# Editing a nanobody against a DUF6878 domain-containing protein

The target was a DUF6878 domain-containing protein from Sphingomonadaceae.

Target sequence: MSDTATAAPPAAGSAFDACKQAFFPILAAHGIARVTIGYNGEGDEGQVNDVAAFDDAGDQVDLPAVDCERHQLGFDGTIASDVTDLASALDSFATEALCALYMGWEDNAGSCGELEILTAPRTVTLTHNWRIETFDTTVSEL

Starting nanobody (numbered sequentially, not by an antibody scheme): DVQLQESGGGLVQAGGSLRLSCAASGSINGLNAMGWWRQAPGKEREFVARITYNGKTDLADSVKGRFTISIDSAENTLALQMNRLKPEDTAVYYCFAFRHRKYWGQGTQVTVSS

A model of the two together, with the target as the first chain:
Amino acid sequence: MSDTATAAPPAAGSAFDACKQAFFPILAAHGIARVTIGYNGEGDEGQVNDVAAFDDAGDQVDLPAVDCERHQLGFDGTIASDVTDLASALDSFATEALCALYMGWEDNAGSCGELEILTAPRTVTLTHNWRIETFDTTVSEL
Amino acid sequence: DVQLQESGGGLVQAGGSLRLSCAASGSINGLNAMGWWRQAPGKEREFVARITYNGKTDLADSVKGRFTISIDSAENTLALQMNRLKPEDTAVYYCFAFRHRKYWGQGTQVTVSS
Repeated sequence: MSDTATAAPPAAGSAFDACKQAFFPILAAHGIARVTIGYNGEGDEGQVNDVAAFDDAGDQVDLPAVDCERHQLGFDGTIASDVTDLASALDSFATEALCALYMGWEDNAGSCGELEILTAPRTVTLTHNWRIETFDTTVSEL
Repeated sequence: DVQLQESGGGLVQAGGSLRLSCAASGSINGLNAMGWWRQAPGKEREFVARITYNGKTDLADSVKGRFTISIDSAENTLALQMNRLKPEDTAVYYCFAFRHRKYWGQGTQVTVSS
């Protein structure tokens, strides 16, 4: 079974807004029209590890090796900020969004999906698929 | 790179309470989630409770209304308050943390006598 939803802005999410304010100008300046960030949760470990970038012609391109600000809300309610490479910043952003929206995504029979970033409209959309176990039963008379 | 140590396990009568604690080696503010799983003898490991960095909590149906998960930011610890304990709550309780992957503690035994 799958559940597809547009990623809602995080409530009172100044950390998410700060991340978007940081990476969107970088994506635009480097001609990146779309980023996809795939994830797969299976067993006891989930991974956000399939970052891909595309230009406005739809061709896959490398993410530029440039720095990007990263902002993260902590358990104490404060926002920590640092600078890391763009790919790591995007990975952290996707992971934080996924953990905030879909608790337990990484569990056994968990989920998979994709976060899509569109540079021109400045939109972020998360398509999330929960795995379910079903049986496809066939009966045959001999 | 994240080390977790559980404490607070022990033997308790049915109907009693225990509070488990989990101390992390580094600041918990960089983690996305923390929580508890448990494993009883002869059974598969089972989810108990989770708290995410944005403060939301999730509990297994079997413990809802009896267990409470919380973070003490000043002490850099995760806690599990377990009330109205039943013999079926007997298990080794494992703390976990998630950042890029799950990290696990070594477990603490909880035994609930009838």

All structures and all effects of edits described here came from computational prediction, not from measurement.

## CDR2 and CDR3

Round 1 combined N54D in CDR2 with K102H in CDR3. In the starting binder, N54 rested against target A100, while K102 lay against target D44 and E106 and formed a salt bridge with D107. Under these edits, the predicted affinity moved upward, and the double variant became the incumbent.

H102 gave up the salt bridge but contacted target E45 and E106, with hydrogen bonds to E106 and the backbone of G46. D54 only grazed target L73 and A100. Elsewhere, binder N32 and F98 reached target T95, and binder H100 gained a hydrogen bond to target D91. A compact ring that can donate and accept hydrogen bonds may have suited this acidic patch better than a flexible lysine, but neither edit could be credited alone.

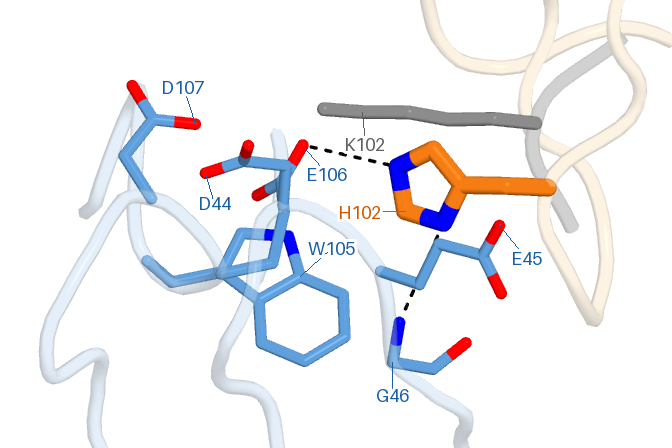
K102H beside target D44, E45, G46, E106 and D107, with the old side chain in gray, the new one in orange and target residues in blue. Throughout, dashed lines are the polar contacts of just the one model drawn; the description keeps to bonds found in a majority of the models.

Round 2 tried I51A, shortening a CDR2 isoleucine that lay against target F75. The predicted affinity conferred by I51A roughly equalled that of the incumbent, which stayed in place. A51 kept only a faint contact with F75, and binder N32 lost target T95. Binder S73 now met target F75 and binder D54 met target A100, which may have offset the lost packing.

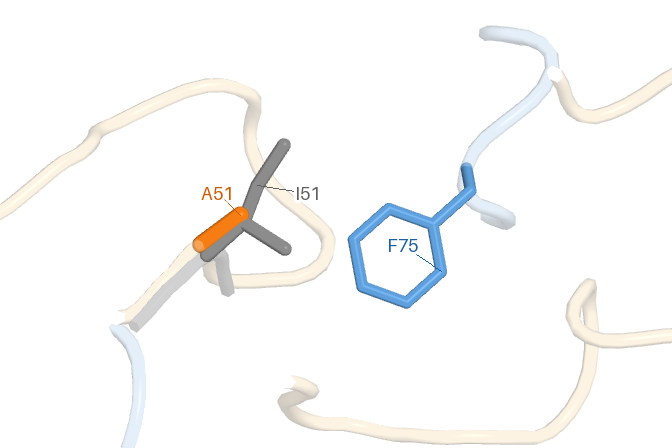
I51A next to target F75.

Round 3 made D54E, lengthening an aspartate that only brushed target L73 and A100. Should this edit be made, the prediction ran, recognition of the target would deteriorate, so D54 stayed. E54 settled against target A100, while binder N32 lost target T95. Because the charge was unchanged, the extra length or flexibility was the likelier problem.

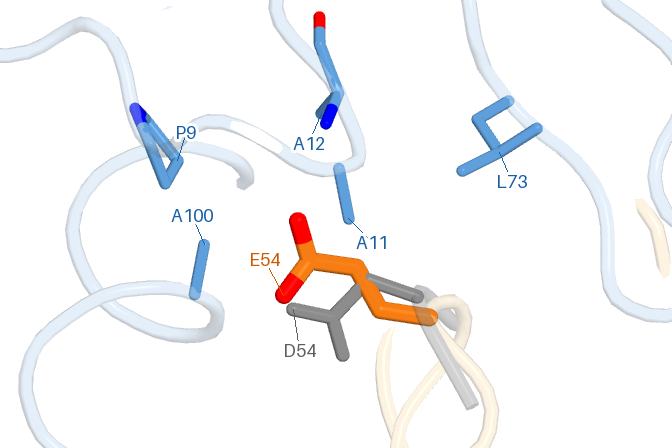
D54E with target P9, A11, A12, L73 and A100.

Round 4 paired T52Y with H100Y. Binder T52 had touched target M103, and binder H100 had hydrogen-bonded to target D91. The computed outcome was a loss of binding, and both edits were dropped.

Y52 contacted target C99 and M103 and hydrogen-bonded to the backbone of G104. Y100 lay against target D91 and S92 without the histidine's hydrogen bond. Binder R50 lost its packing against target M103, binder Y53 lost target A100, and binder W104 shifted from target E45 to D44. The larger rings may have made their contacts at their neighbours' expense, though their effects could not be separated.

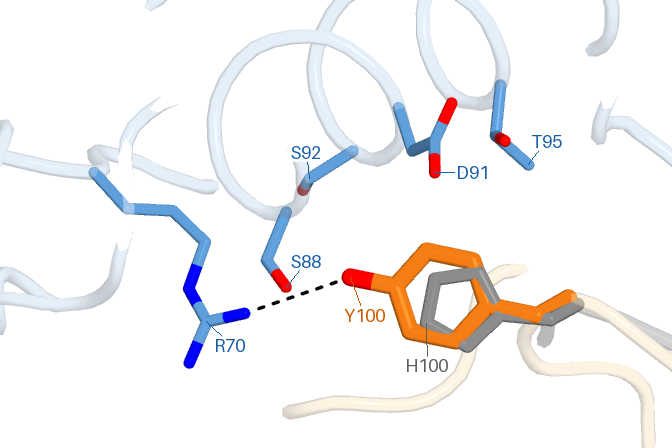
H100Y among target R70, S88, D91, S92 and T95.

Round 5 tested H100Q alone, again replacing the histidine bonded to target D91. For H100Q, the model expected binding to hold, and the incumbent was kept. Q100 made only glancing contacts with target G46, Q47, V48, D91 and T95. The hydrogen bond therefore seemed dispensable, and its loss was unlikely to explain round 4 by itself.

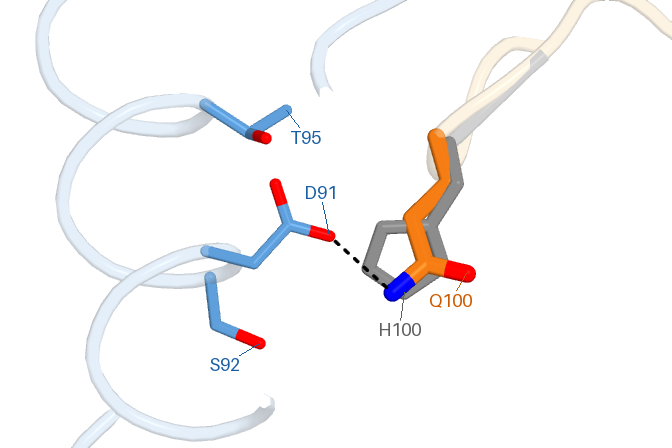
H100Q near target D91, S92 and T95.

## CDR1 and CDR2

Round 6 combined N32Y with R50Q. Binder N32 sat against T95 and C99 on a target helix, and binder R50 contacted target M103 and formed a salt bridge with D107. Under this pair, the predicted affinity moved sharply downward, and neither edit was retained. The binder could not be placed reliably, so there were no new contacts to read. Crowding of the helix by tyrosine and loss of the arginine's charge were both plausible causes.

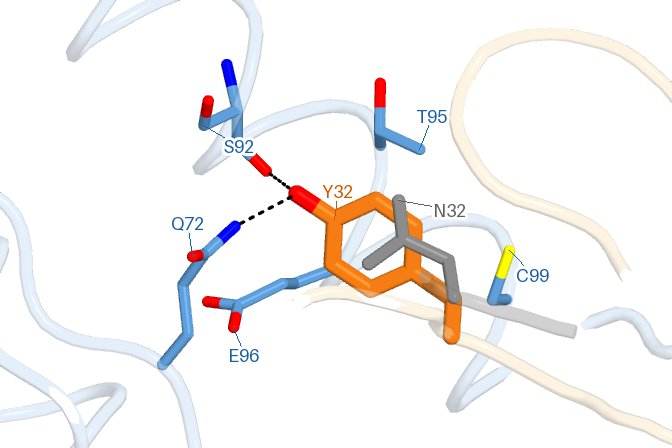
N32Y with target Q72, S92, T95, E96 and C99.

Round 7 brought together G30A and D54G. Binder G30 had skimmed target Q72, and binder D54 had skimmed target L73 and A100. The modelled affinity conferred by the pair trailed that of the incumbent, and the pair was set aside.

A30 still hardly reached Q72, and G54 lay loosely by target L73, G74, F75 and G77. Binder L31 gained contact with target F75, binder Y53 with target F16, and binder G55 formed a backbone hydrogen bond with F75. Meanwhile, binder N29 lost its contact with target G74 and its hydrogen bonds to the backbone of F75 and D76. Removing one glycine and adding another changed which backbone shapes were accessible, and may have rearranged both loops unfavorably.

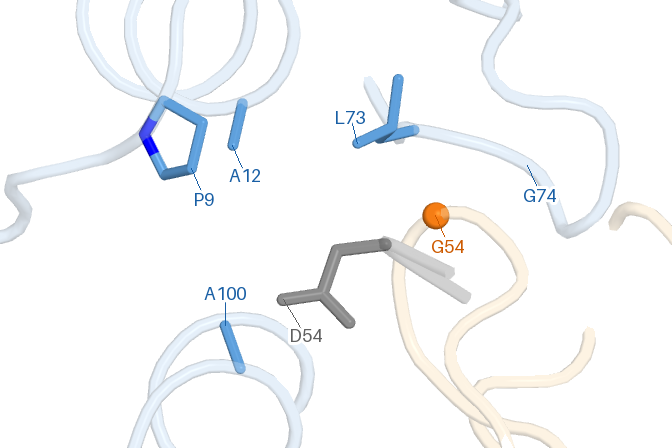
D54G with target P9, A12, L73, G74 and A100.

Round 8 made A33V in CDR1, where the alanine had only marginal contact with target F75. The prediction was that recognition of the target would improve with this edit, and V33 joined D54 and H102 in the incumbent. The valine packed against C99 on the target helix, while binder N32 lost target T95 and binder W104 lost its packing against target E45. A small branched hydrophobic side chain probably filled space that alanine had left open.

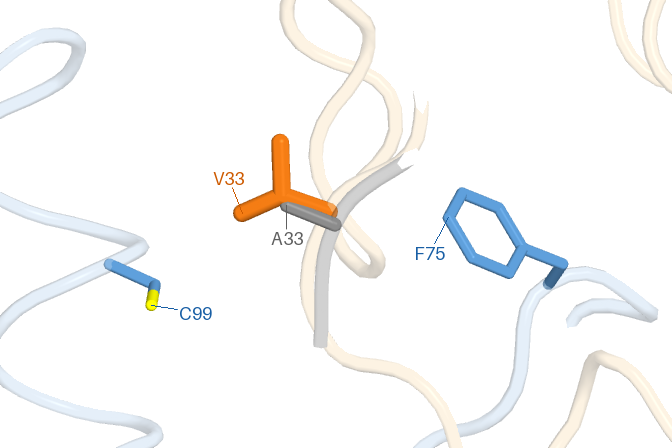
A33V with target F75 and C99.

## Around target M103 and A100

Round 9 tried D58V, replacing a CDR2 aspartate that lay against target M103. The predicted outcome was a loss of binding, so D58 remained. V58 found no stable partner on the target. Binder V33 and R50 made new contacts with M103, and binder W104 traded its hydrogen bond to target E45 for contact with D44. Binder W37 lost target D107, and binder F98 lost target T95. The aspartate may have helped position this face of the binder.

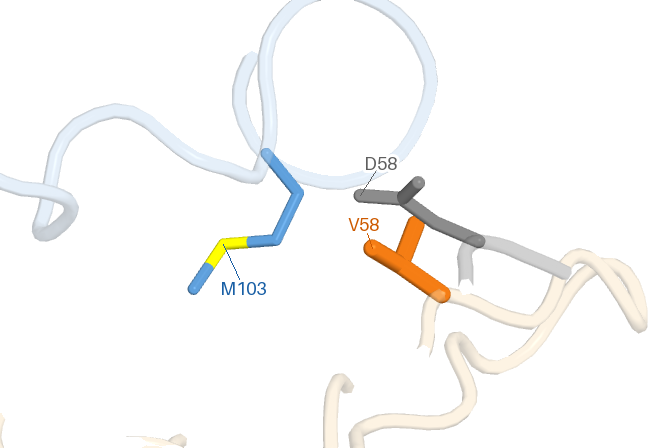
D58V beside target M103.

Round 10 paired I28Y with D54S. Binder I28, in CDR1, rested on target F75, while binder D54 lightly touched target P9, A12, L73 and A100. For this pair, the model expected binding to fall steeply, and both edits were discarded. No dependable arrangement of the complex emerged. Tyrosine may have been too large for the cluster around F75, but the serine could also have contributed.

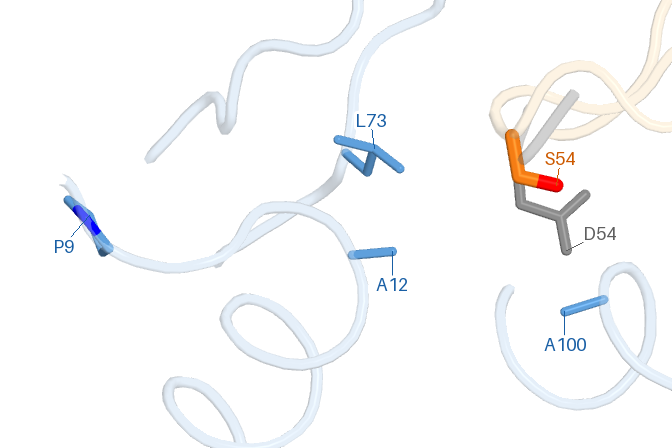
D54S with target P9, A12, L73 and A100.

Round 11 made T57K at a CDR2 position that scarcely reached target M103. Under T57K, the predicted affinity did not move appreciably, and the incumbent stood. K57 was just as peripheral and formed no salt bridge. An added positive charge apparently offered little without an acidic partner in reach.

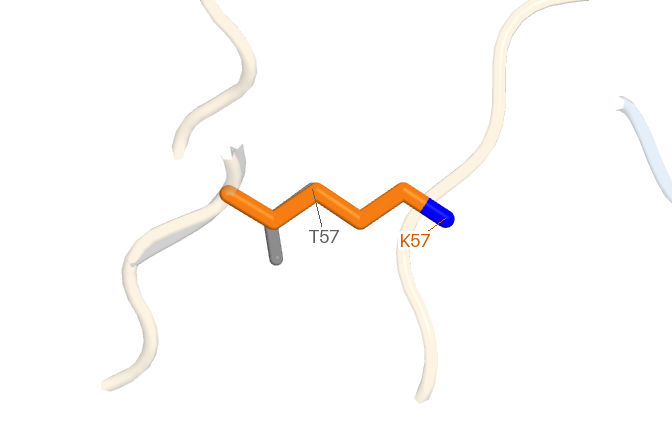
T57K, with no target residue close enough to be drawn.

Round 12 tested D54S by itself, removing the aspartate that grazed target P9, A12, L73 and A100. The computed affinity conferred by D54S trailed that of the incumbent, so the aspartate was kept. S54 still brushed L73 and A100, and these faint contacts did not explain the result. Taken with the glutamate and glycine variants, it suggested a preference for a short acidic side chain, perhaps through loop shape. The steeper fall in round 10 implied that I28Y had added harm there.

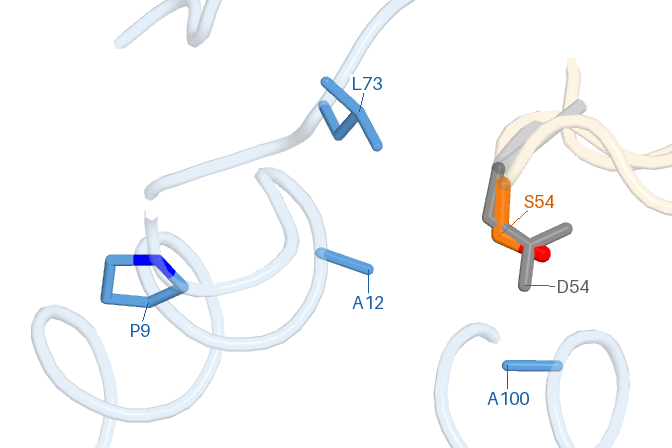
D54S near target P9, A12, L73 and A100.

Round 13 combined T57F with H100Y. Binder T57 had marginal contact with target M103, and binder H100 hydrogen-bonded to target D91. Should both edits be made, recognition of the target was expected to deteriorate, and neither was carried forward.

F57 stayed at the fringe of M103, and Y100 touched D91 without the hydrogen bond. Binder Y53, D54 and R99 gained contacts with target F75, A100 and S92, respectively, while binder W37, F98 and W104 lost interactions with target D44, T95 and E45. Both variants containing H100Y had now fared worse in prediction, which cast suspicion on its bulk, although it had not been isolated.

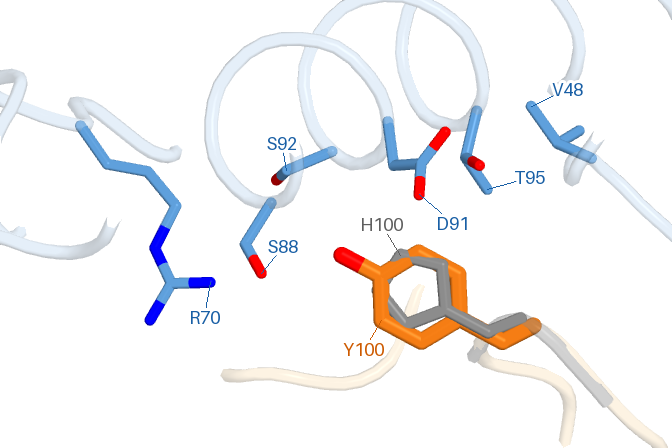
H100Y among target V48, R70, S88, D91, S92 and T95.

## Target E96 and the strands at L73 and G46

Round 14 made Y53T and D58N, both in CDR2. Binder Y53 packed against target L73, E96 and A100 and hydrogen-bonded to the backbone of E96, while binder D58 touched target M103. The modelled outcome was a large loss of binding, and the incumbent was unchanged.

N58 still touched M103, but T53 lay against target L73, G74 and F75 and no longer reached the helix. Binder I28 lost target F75, and binder N29 lost its hydrogen bonds to the backbone of F75 and D76, although binder H102 gained one to the backbone of target D44. Losing the tyrosine's span from strand to helix seemed the likelier cause, but D58N could not be cleared.

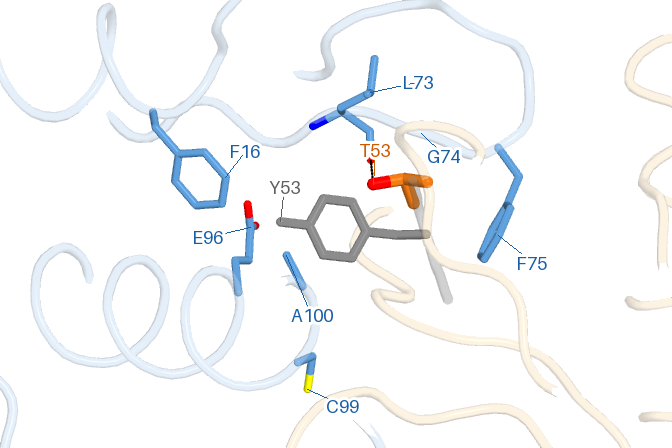
Y53T with target L73, G74, F75, E96 and A100.

Round 15 tried Y53H alone, putting a smaller ring where the tyrosine spanned target L73, E96 and A100. For Y53H, the model expected binding to fall, so Y53 stayed. H53 contacted target L73 and F75 and hydrogen-bonded to E96 and the backbone of L73, but lost A100 and the bond to the E96 backbone. Binder H100 gained a backbone hydrogen bond with target V48, and binder W104 packed against target E45. These additions apparently did not replace the tyrosine's reach.

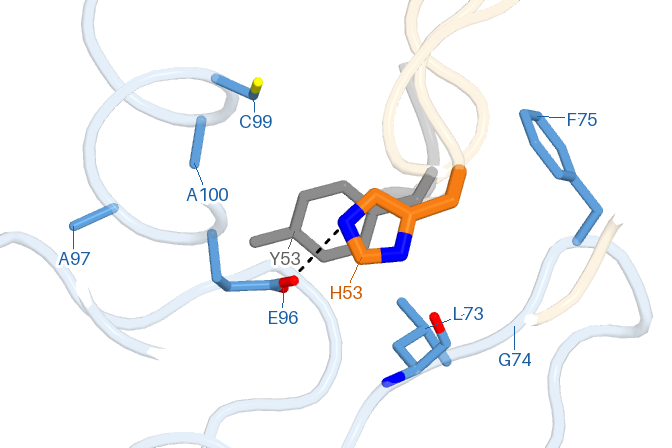
Y53H with target L73, F75, E96, A97 and A100.

Round 16 made R101L in CDR3, where the arginine only skimmed target G46. Under R101L, the predicted affinity stayed about level, and the edit was not adopted. L101 made a similarly slight contact with target Q47, suggesting that neither side chain contributed much.

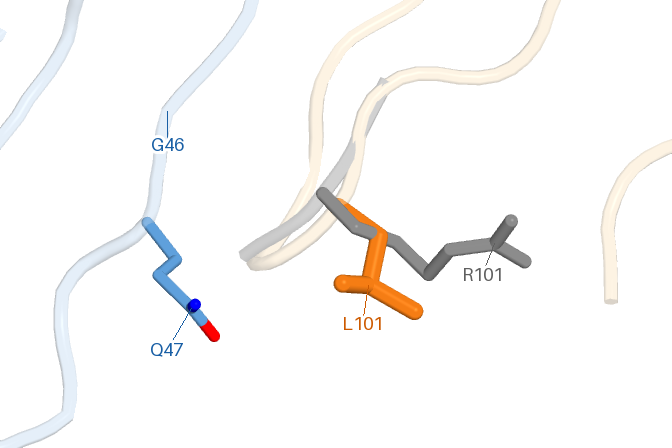
R101L near target G46 and Q47.

## The whole interface

The best design carried A33V, N54D and K102H. It was predicted to bind better than the starting nanobody, and its interface was modelled with confidence.

Final sequence: DVQLQESGGGLVQAGGSLRLSCAASGSINGLNVMGWWRQAPGKEREFVARITYDGKTDLADSVKGRFTISIDSAENTLALQMNRLKPEDTAVYYCFAFRHRHYWGQGTQVTVSS

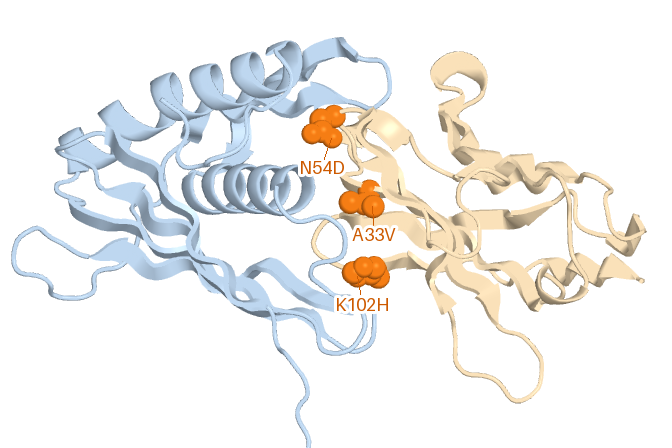
The final complex, with the target in pale blue, the binder in pale orange and the side chains changed by A33V, N54D and K102H as orange spheres.

The predictions favored a binder that held three neighbouring regions of the target. At the target loop containing F75, binder I28, M34, I51 and I71 supplied hydrophobic packing, while N29 and S73 hydrogen-bonded to its backbone. Along the target helix from T95 to A100, the preferred binder residues were a small hydrophobic valine at 33 and a long aromatic tyrosine at 53, supported by N32 and F98. At the acidic patch of target D44, E45, E106 and D107, the best design offered salt bridges from R45 and R50 and hydrogen bonds from H102 and W104, though H102 was introduced only together with D54.

The predictions also favored aspartate over glutamate or serine at binder position 54, and over valine at 58. They tolerated I51A, T57K, H100Q and R101L without rewarding them. They argued against shortening Y53, and against the paired edits that placed tyrosine at 28, 32, 52 or 100, one of which also removed R50. New contacts often failed to improve predicted binding when existing ones were lost, notably the hydrogen bonds from binder N29 to the target backbone.